# Designing a minibinder against a YCII-related domain

The target is a YCII-related domain-containing protein from Actinomycetes.

Target sequence: MKYLLLIYNNSAADPDPEARLQGHVTLFKELNEAGTVLSSAALGGAGVQTVRTHGRGGAPAVTDGPFLEAKELLAGYYLVDCETPEEAAAIAARIPCGVGGAVEIRPVNEAVTDAVRGDAPYRI

Starting minibinder: SVDDAEVDMQVIKDARGNRLILARLEAEDGKVYDAAFLFPADVSFEEAVAVAEEIVREEARADQ

A model of the two together, with the target as the first chain:
Amino acid sequence: MKYLLLIYNNSAADPDPEARLQGHVTLFKELNEAGTVLSSAALGGAGVQTVRTHGRGGAPAVTDGPFLEAKELLAGYYLVDCETPEEAAAIAARIPCGVGGAVEIRPVNEAVTDAVRGDAPYRI
Amino acid sequence: SVDDAEVDMQVIKDARGNRLILARLEAEDGKVYDAAFLFPADVSFEEAVAVAEEIVREEARADQ
């Protein structure tokens, strides 16, 4: 089953950003060699957009920038293919998040995605 | 109703052109329905937004 691991960093404090980056490099390398990671990326604040919709008939409103002013910033993701949610949690626990950071684990709902997109399955 | 509720999305593109979308719907009773999506680069912005909206509404509809 596929899991999306969302990495939230606290923007106020990272005592050793180079060590955290090396931790990600090491983890990605191990997961990639095992065939576990399907995709991963660091996400910057530049080019973030906010989209707001109201009902299916309404045209979406698009603005530049995030609408969230929280301390916890979405900094990246891993998309992993694991047999169990316990395996996904074990991978998440190895992700270096910095002080006050967190990893949110979201199972991919492929059945709902398939129903909306029809015959062509959407890959996350 | 769920079909009329506002959906807020944060859309973030990575260096390879994939889009991460974080979508949120708050129902009238105050329940919140969140979903996260990773669209490959060959999915247009318009299609990605439309699919993300429909999925989060469908999840909310099924729970209500």

All structures and binding outcomes here are computed predictions, with no experiment behind them.

## The binder's strands

The first candidate, L22→I + L38→N, underperforms the starting baseline in silico. In the baseline, L22 on the binder's second strand rests against target L74, and L38 on the third meets target Y77. The candidate cannot be placed reliably on the target. A polar asparagine may suit that aromatic contact poorly, but either edit could be responsible.

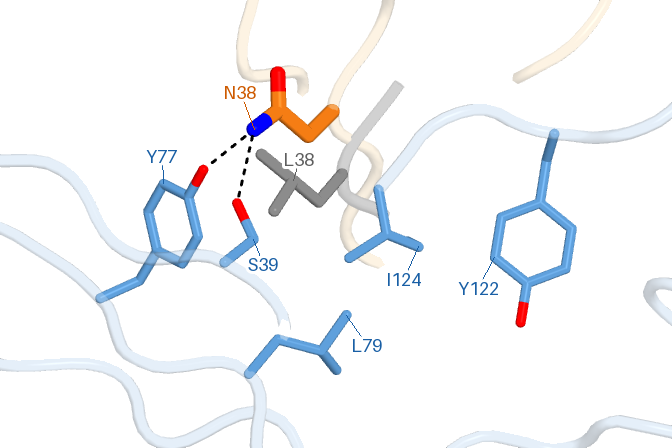
L38→N near target Y77, L79 and Y122, with the old side chain gray, the new one orange and target residues blue. Throughout, dashed lines are the polar contacts of just the one model drawn; a bond that most other predictions lack is treated as absent in the text.

V7→I + M9→W also lowers predicted affinity. Both original residues lie on the first strand and form backbone hydrogen bonds, V7 with target T53 and M9 with target V51, which the methionine also leans on. Added bulk might disturb this pairing, though the new model is too uncertain to show it.

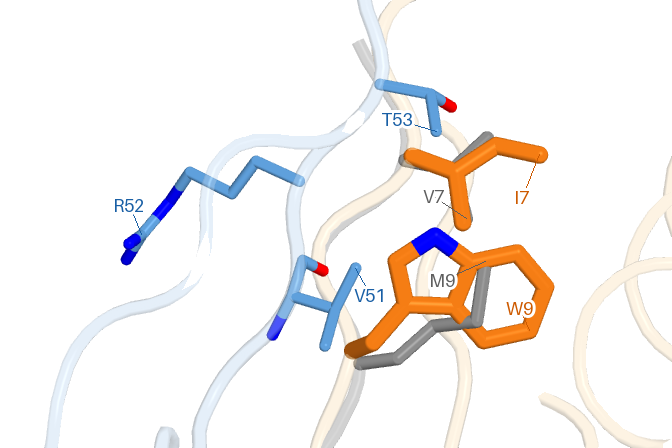
V7→I + M9→W beside target V51, R52 and T53.

With M9→Q + F37→L, predicted affinity is about the same, so the baseline stays. Q9 keeps the backbone bond to target V51 but loses the packing. On the third strand, L37 settles against target I124, which F37 only grazed. These and other shifts may offset one another.

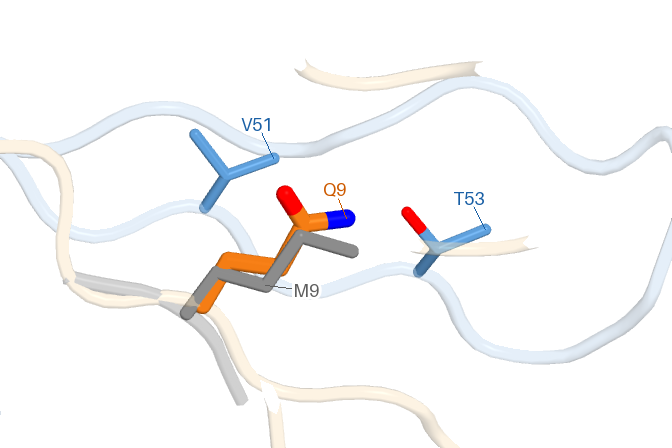
M9→Q beside target V51 and T53.

D14→V + F45→M underperforms in silico. The first strand's D14 touches target A41 and hydrogen-bonds to Y77, while F45 on the binder's helix covers target V51 and V62. A valine side chain cannot make that hydrogen bond, a plausible cost, but there is no dependable structure to confirm it.

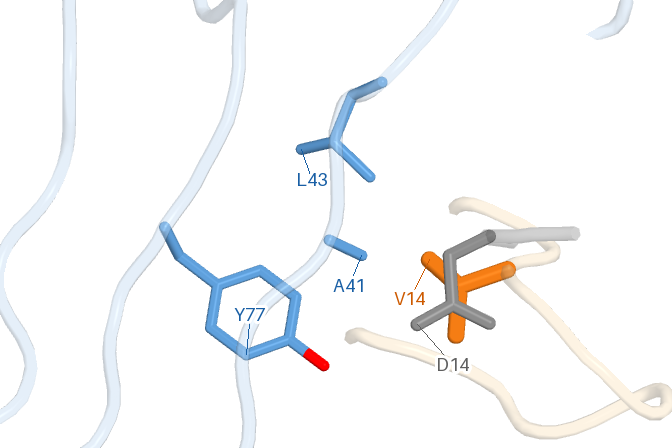
D14→V near target A41, L43 and Y77.

Predicted affinity is lower for L20→A + R61→Q. L20 reaches from the second strand to target L6 and L74, whereas the helix's R61 has no lasting contact. The candidate's placement is uncertain, but alanine is probably too short to cover this hydrophobic patch.

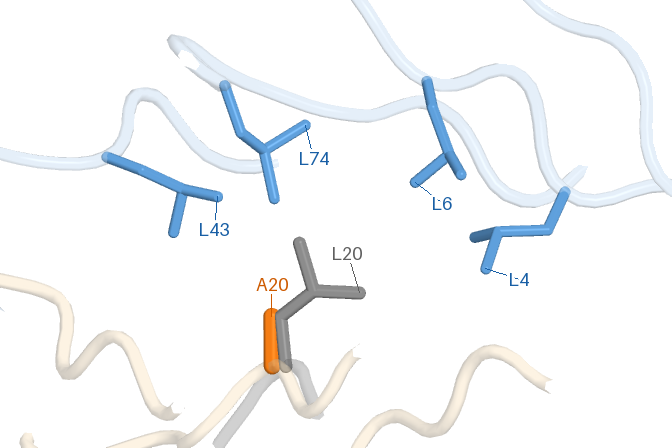
L20→A among target L4, L6, L43 and L74.

## The third strand, helix and loops

A35→E + F45→L roughly matches the baseline in silico and is not kept. Third-strand position 35 only brushes target R106 with either residue. L45 gives up phenylalanine's contacts with target V51 and V62 and just skims Q49, so the aromatic ring seems dispensable in this setting.

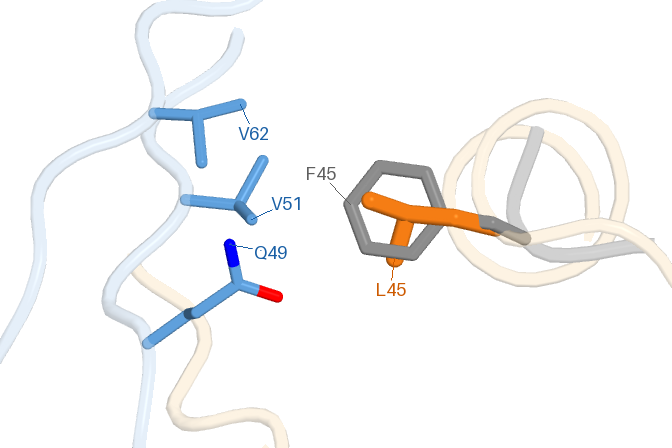
F45→L near target Q49, V51 and V62.

K13→P + F37→E outperforms by a wide margin in silico and becomes the baseline. On the first strand, P13 meets target G47, where lysine had no stable partner. E37 trades a glancing contact with target I124 for a hydrogen bond to the backbone of target N109. Loops often expose backbone NH groups, which suit a carboxylate. Binder L20 also shifts from target L74 to L4. Either edit, or both, could supply the gain.

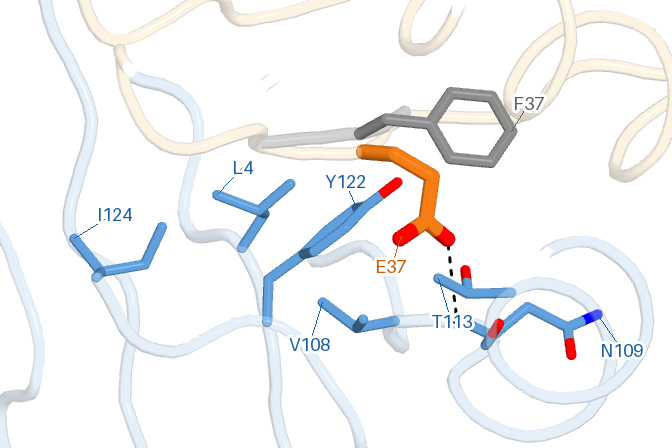
F37→E near target V108, N109, T113 and I124.

Against this new baseline, R16→I + E53→A has much lower predicted affinity. The binder's loop residue R16 hydrogen-bonds to target S39, Y77 and the S40 backbone, while isoleucine merely sits against target A41. On the helix, alanine loses E53's hydrogen bond to target T53. Removing polar links at both sites likely explains the drop.

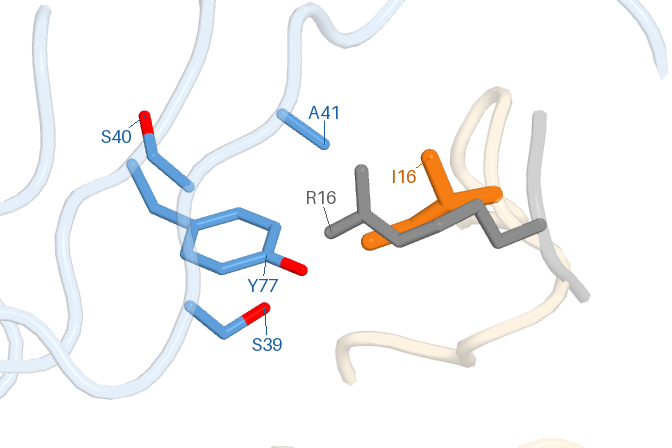
R16→I beside target S39, S40, A41 and Y77.

E37→F + E47→D underperforms badly in silico. The restored phenylalanine lies against target R123 and cannot bond to the N109 backbone. The helix's E47 has a salt bridge to target R117 and a hydrogen bond to Y122, and the shorter aspartate keeps neither. This fits a useful role for E37, although the losses at position 47 could matter as much.

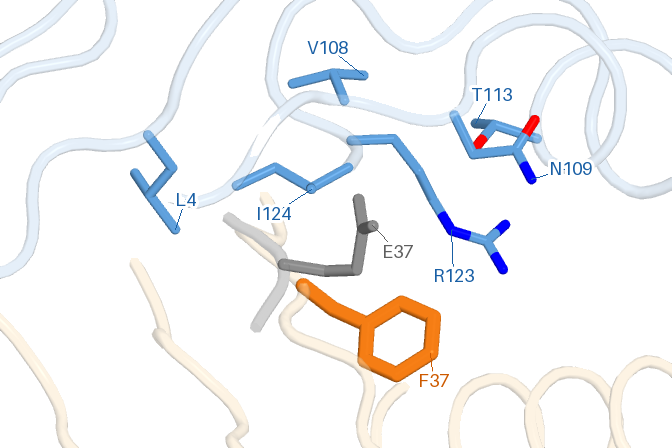
E37→F near target N109, T113, R123 and I124.

## The target's hydrophobic patches

I12→S + S44→T leaves predicted affinity essentially unchanged, and the baseline stands. On the first strand, serine retains isoleucine's contact with target L43 but not V48, while binder loop position 44 remains unengaged. Binder L20 picks up target L43 and L74, perhaps compensating for the smaller residue.

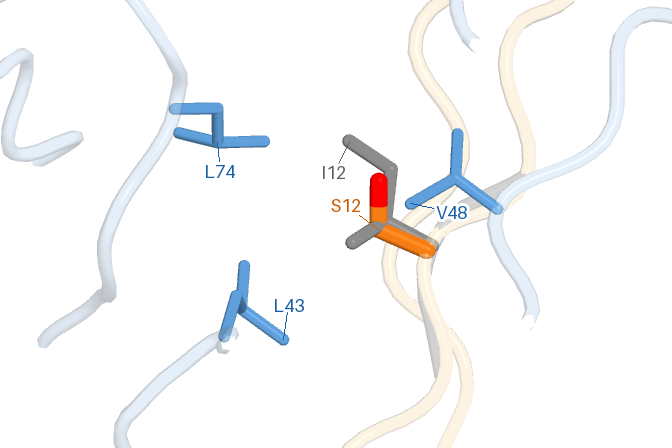
I12→S near target L43, V48 and L74.

Predicted affinity falls sharply with L20→R + L22→I. In the baseline, L20 nestles against target L4 and L6, and L22 makes only faint contacts. No trustworthy arrangement emerges for the candidate. Burying a charge among leucines is the likelier problem, though L22→I appears in the first candidate too and cannot be cleared.

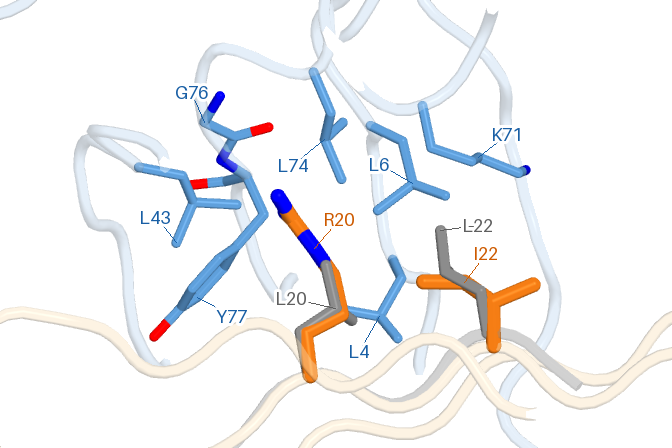
L20→R + L22→I laid onto the earlier design's pose, near target L4, L6, L43 and L74.

M9→D + R57→L strongly underperforms in silico. D9 preserves both the backbone bond and the packing with target V51, and helix position 57 stays peripheral, so the direct contacts do not explain the result. Aspartate's charge and poor fit to strands may be costly where neutral glutamine was tolerated. Elsewhere, binder L20 loses target L6.

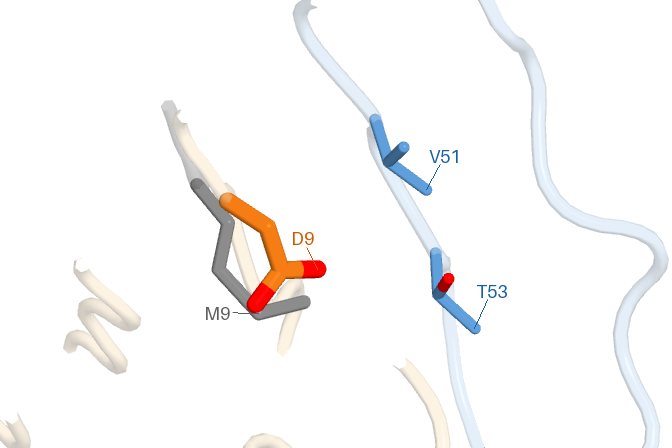
M9→D beside target V51 and T53.

## The helix and the sheet beside it

A35→E + E59→L gives lower predicted affinity. Position 35 remains marginal, while L59 on the helix now presses against target N109 and V112, where glutamate scarcely reached N109. Across the interface, however, binder D14 loses its hydrogen bond to target Y77, and binder R16 loses those to target S39 and S40. These losses may outweigh the new packing.

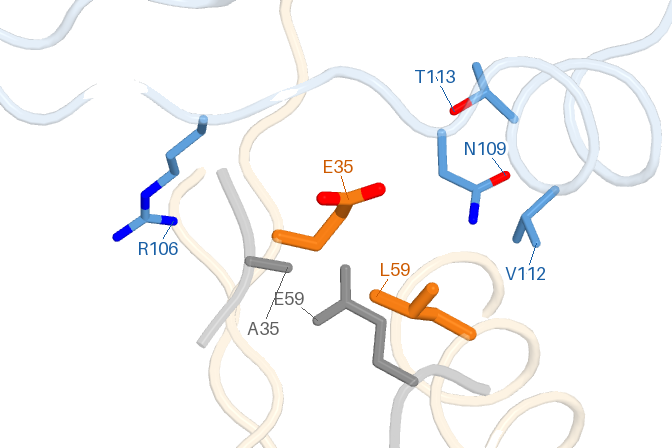
A35→E + E59→L near target R106, N109, V112 and T113.

L38→F + F45→P underperforms in silico. F38 keeps leucine's contacts with target L4, Y77 and L79, exchanging I124 for S39 and Y122. P45 lets go of target Q49, V51 and V62, and proline's rigid backbone could also alter the binder's helix.

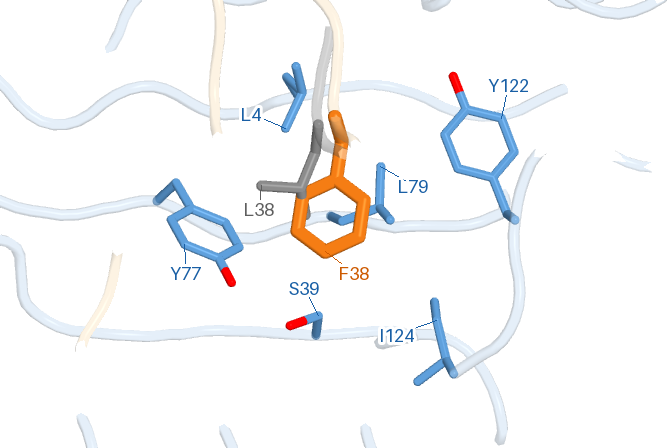
L38→F among target L4, S39, Y77, L79 and Y122.

For A5→F + L38→F, predicted affinity holds level, and neither edit is carried forward. Binder loop position 5 hardly engages the target either way. F38 again covers target L4, Y77 and L79, adding S39 and this time retaining I124. The site appears to accept a larger hydrophobe, which points to F45→P as the previous candidate's liability.

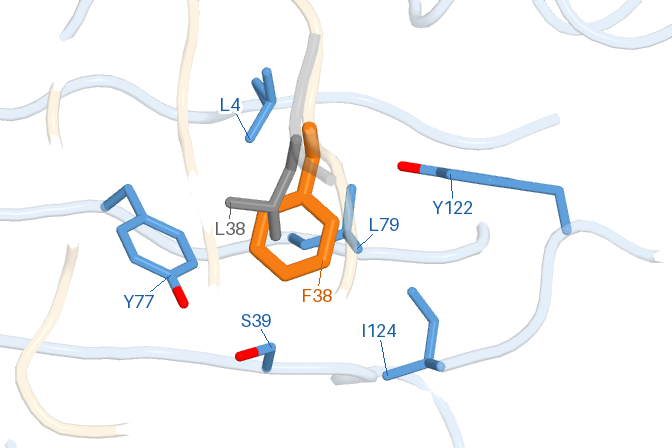
L38→F among target L4, S39, Y77, L79 and I124.

D8→V + E54→D outperforms the baseline in silico and replaces it. V8 exchanges a salt bridge with target R52 for packing against that residue, and still touches target F67. Valine favors strands and may suit both the aromatic ring and arginine's nonpolar stem. On the helix, D54 loses glutamate's contact with target V116. Meanwhile, binder R16 gains contacts with target R123 and I124, including a hydrogen bond to the I124 backbone. Neither edit is tested alone, so the credit cannot be divided.

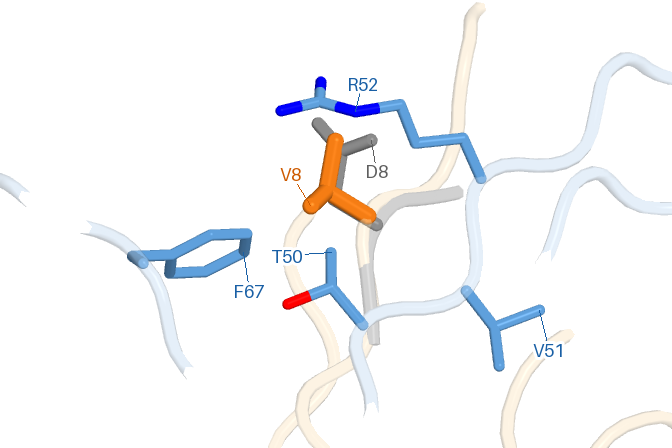
D8→V beside target T50, V51, R52 and F67.

## The whole interface

The best design carries D8→V + K13→P + F37→E + E54→D. Its interface is modeled with confidence, and its predicted affinity is far higher than the starting design's.

Final sequence: SVDDAEVVMQVIPDARGNRLILARLEAEDGKVYDAAELFPADVSFEEAVAVAEDIVREEARADQ

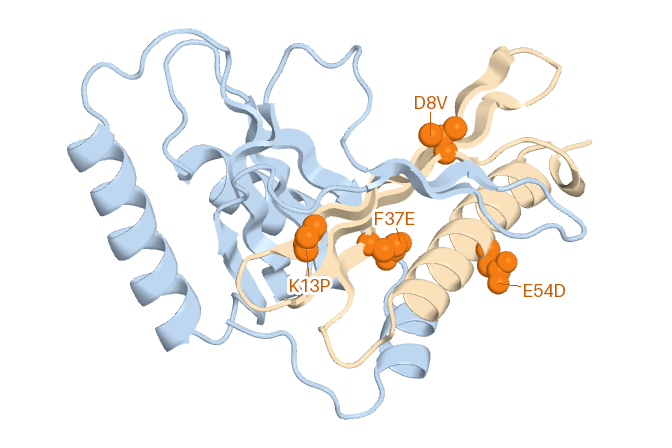
The final complex, with the target pale blue, the binder pale orange and side chains that differ from the start as orange spheres.

The predictions favor a binder whose first strand pairs, through the backbone at positions 7, 9 and 11, with target T53, V51 and Q49. Along that strand they favor valine at 8 and proline at 13, and accept methionine or glutamine at 9. Because the edits come in pairs, each single-position preference is an inference.

Against the target's sheet, the models prefer leucine at binder position 20, facing target L4 and L6, and leucine or phenylalanine at 38, facing target L4, Y77 and L79. Around these they favor hydrogen-bonding side chains: binder D14 for target Y77, R16 for the target's S40 and I124 backbone, E37 for its N109 backbone and E53 for its T53.

The predictions argue against shrinking or charging binder position 20, placing asparagine at 38, putting tryptophan or aspartate at 9, introducing proline at 45 or shortening E47. They also disfavor replacing the hydrogen-bonding residues at 14, 16, 37 and 53 with nonpolar ones, even where the replacement finds a new surface to touch.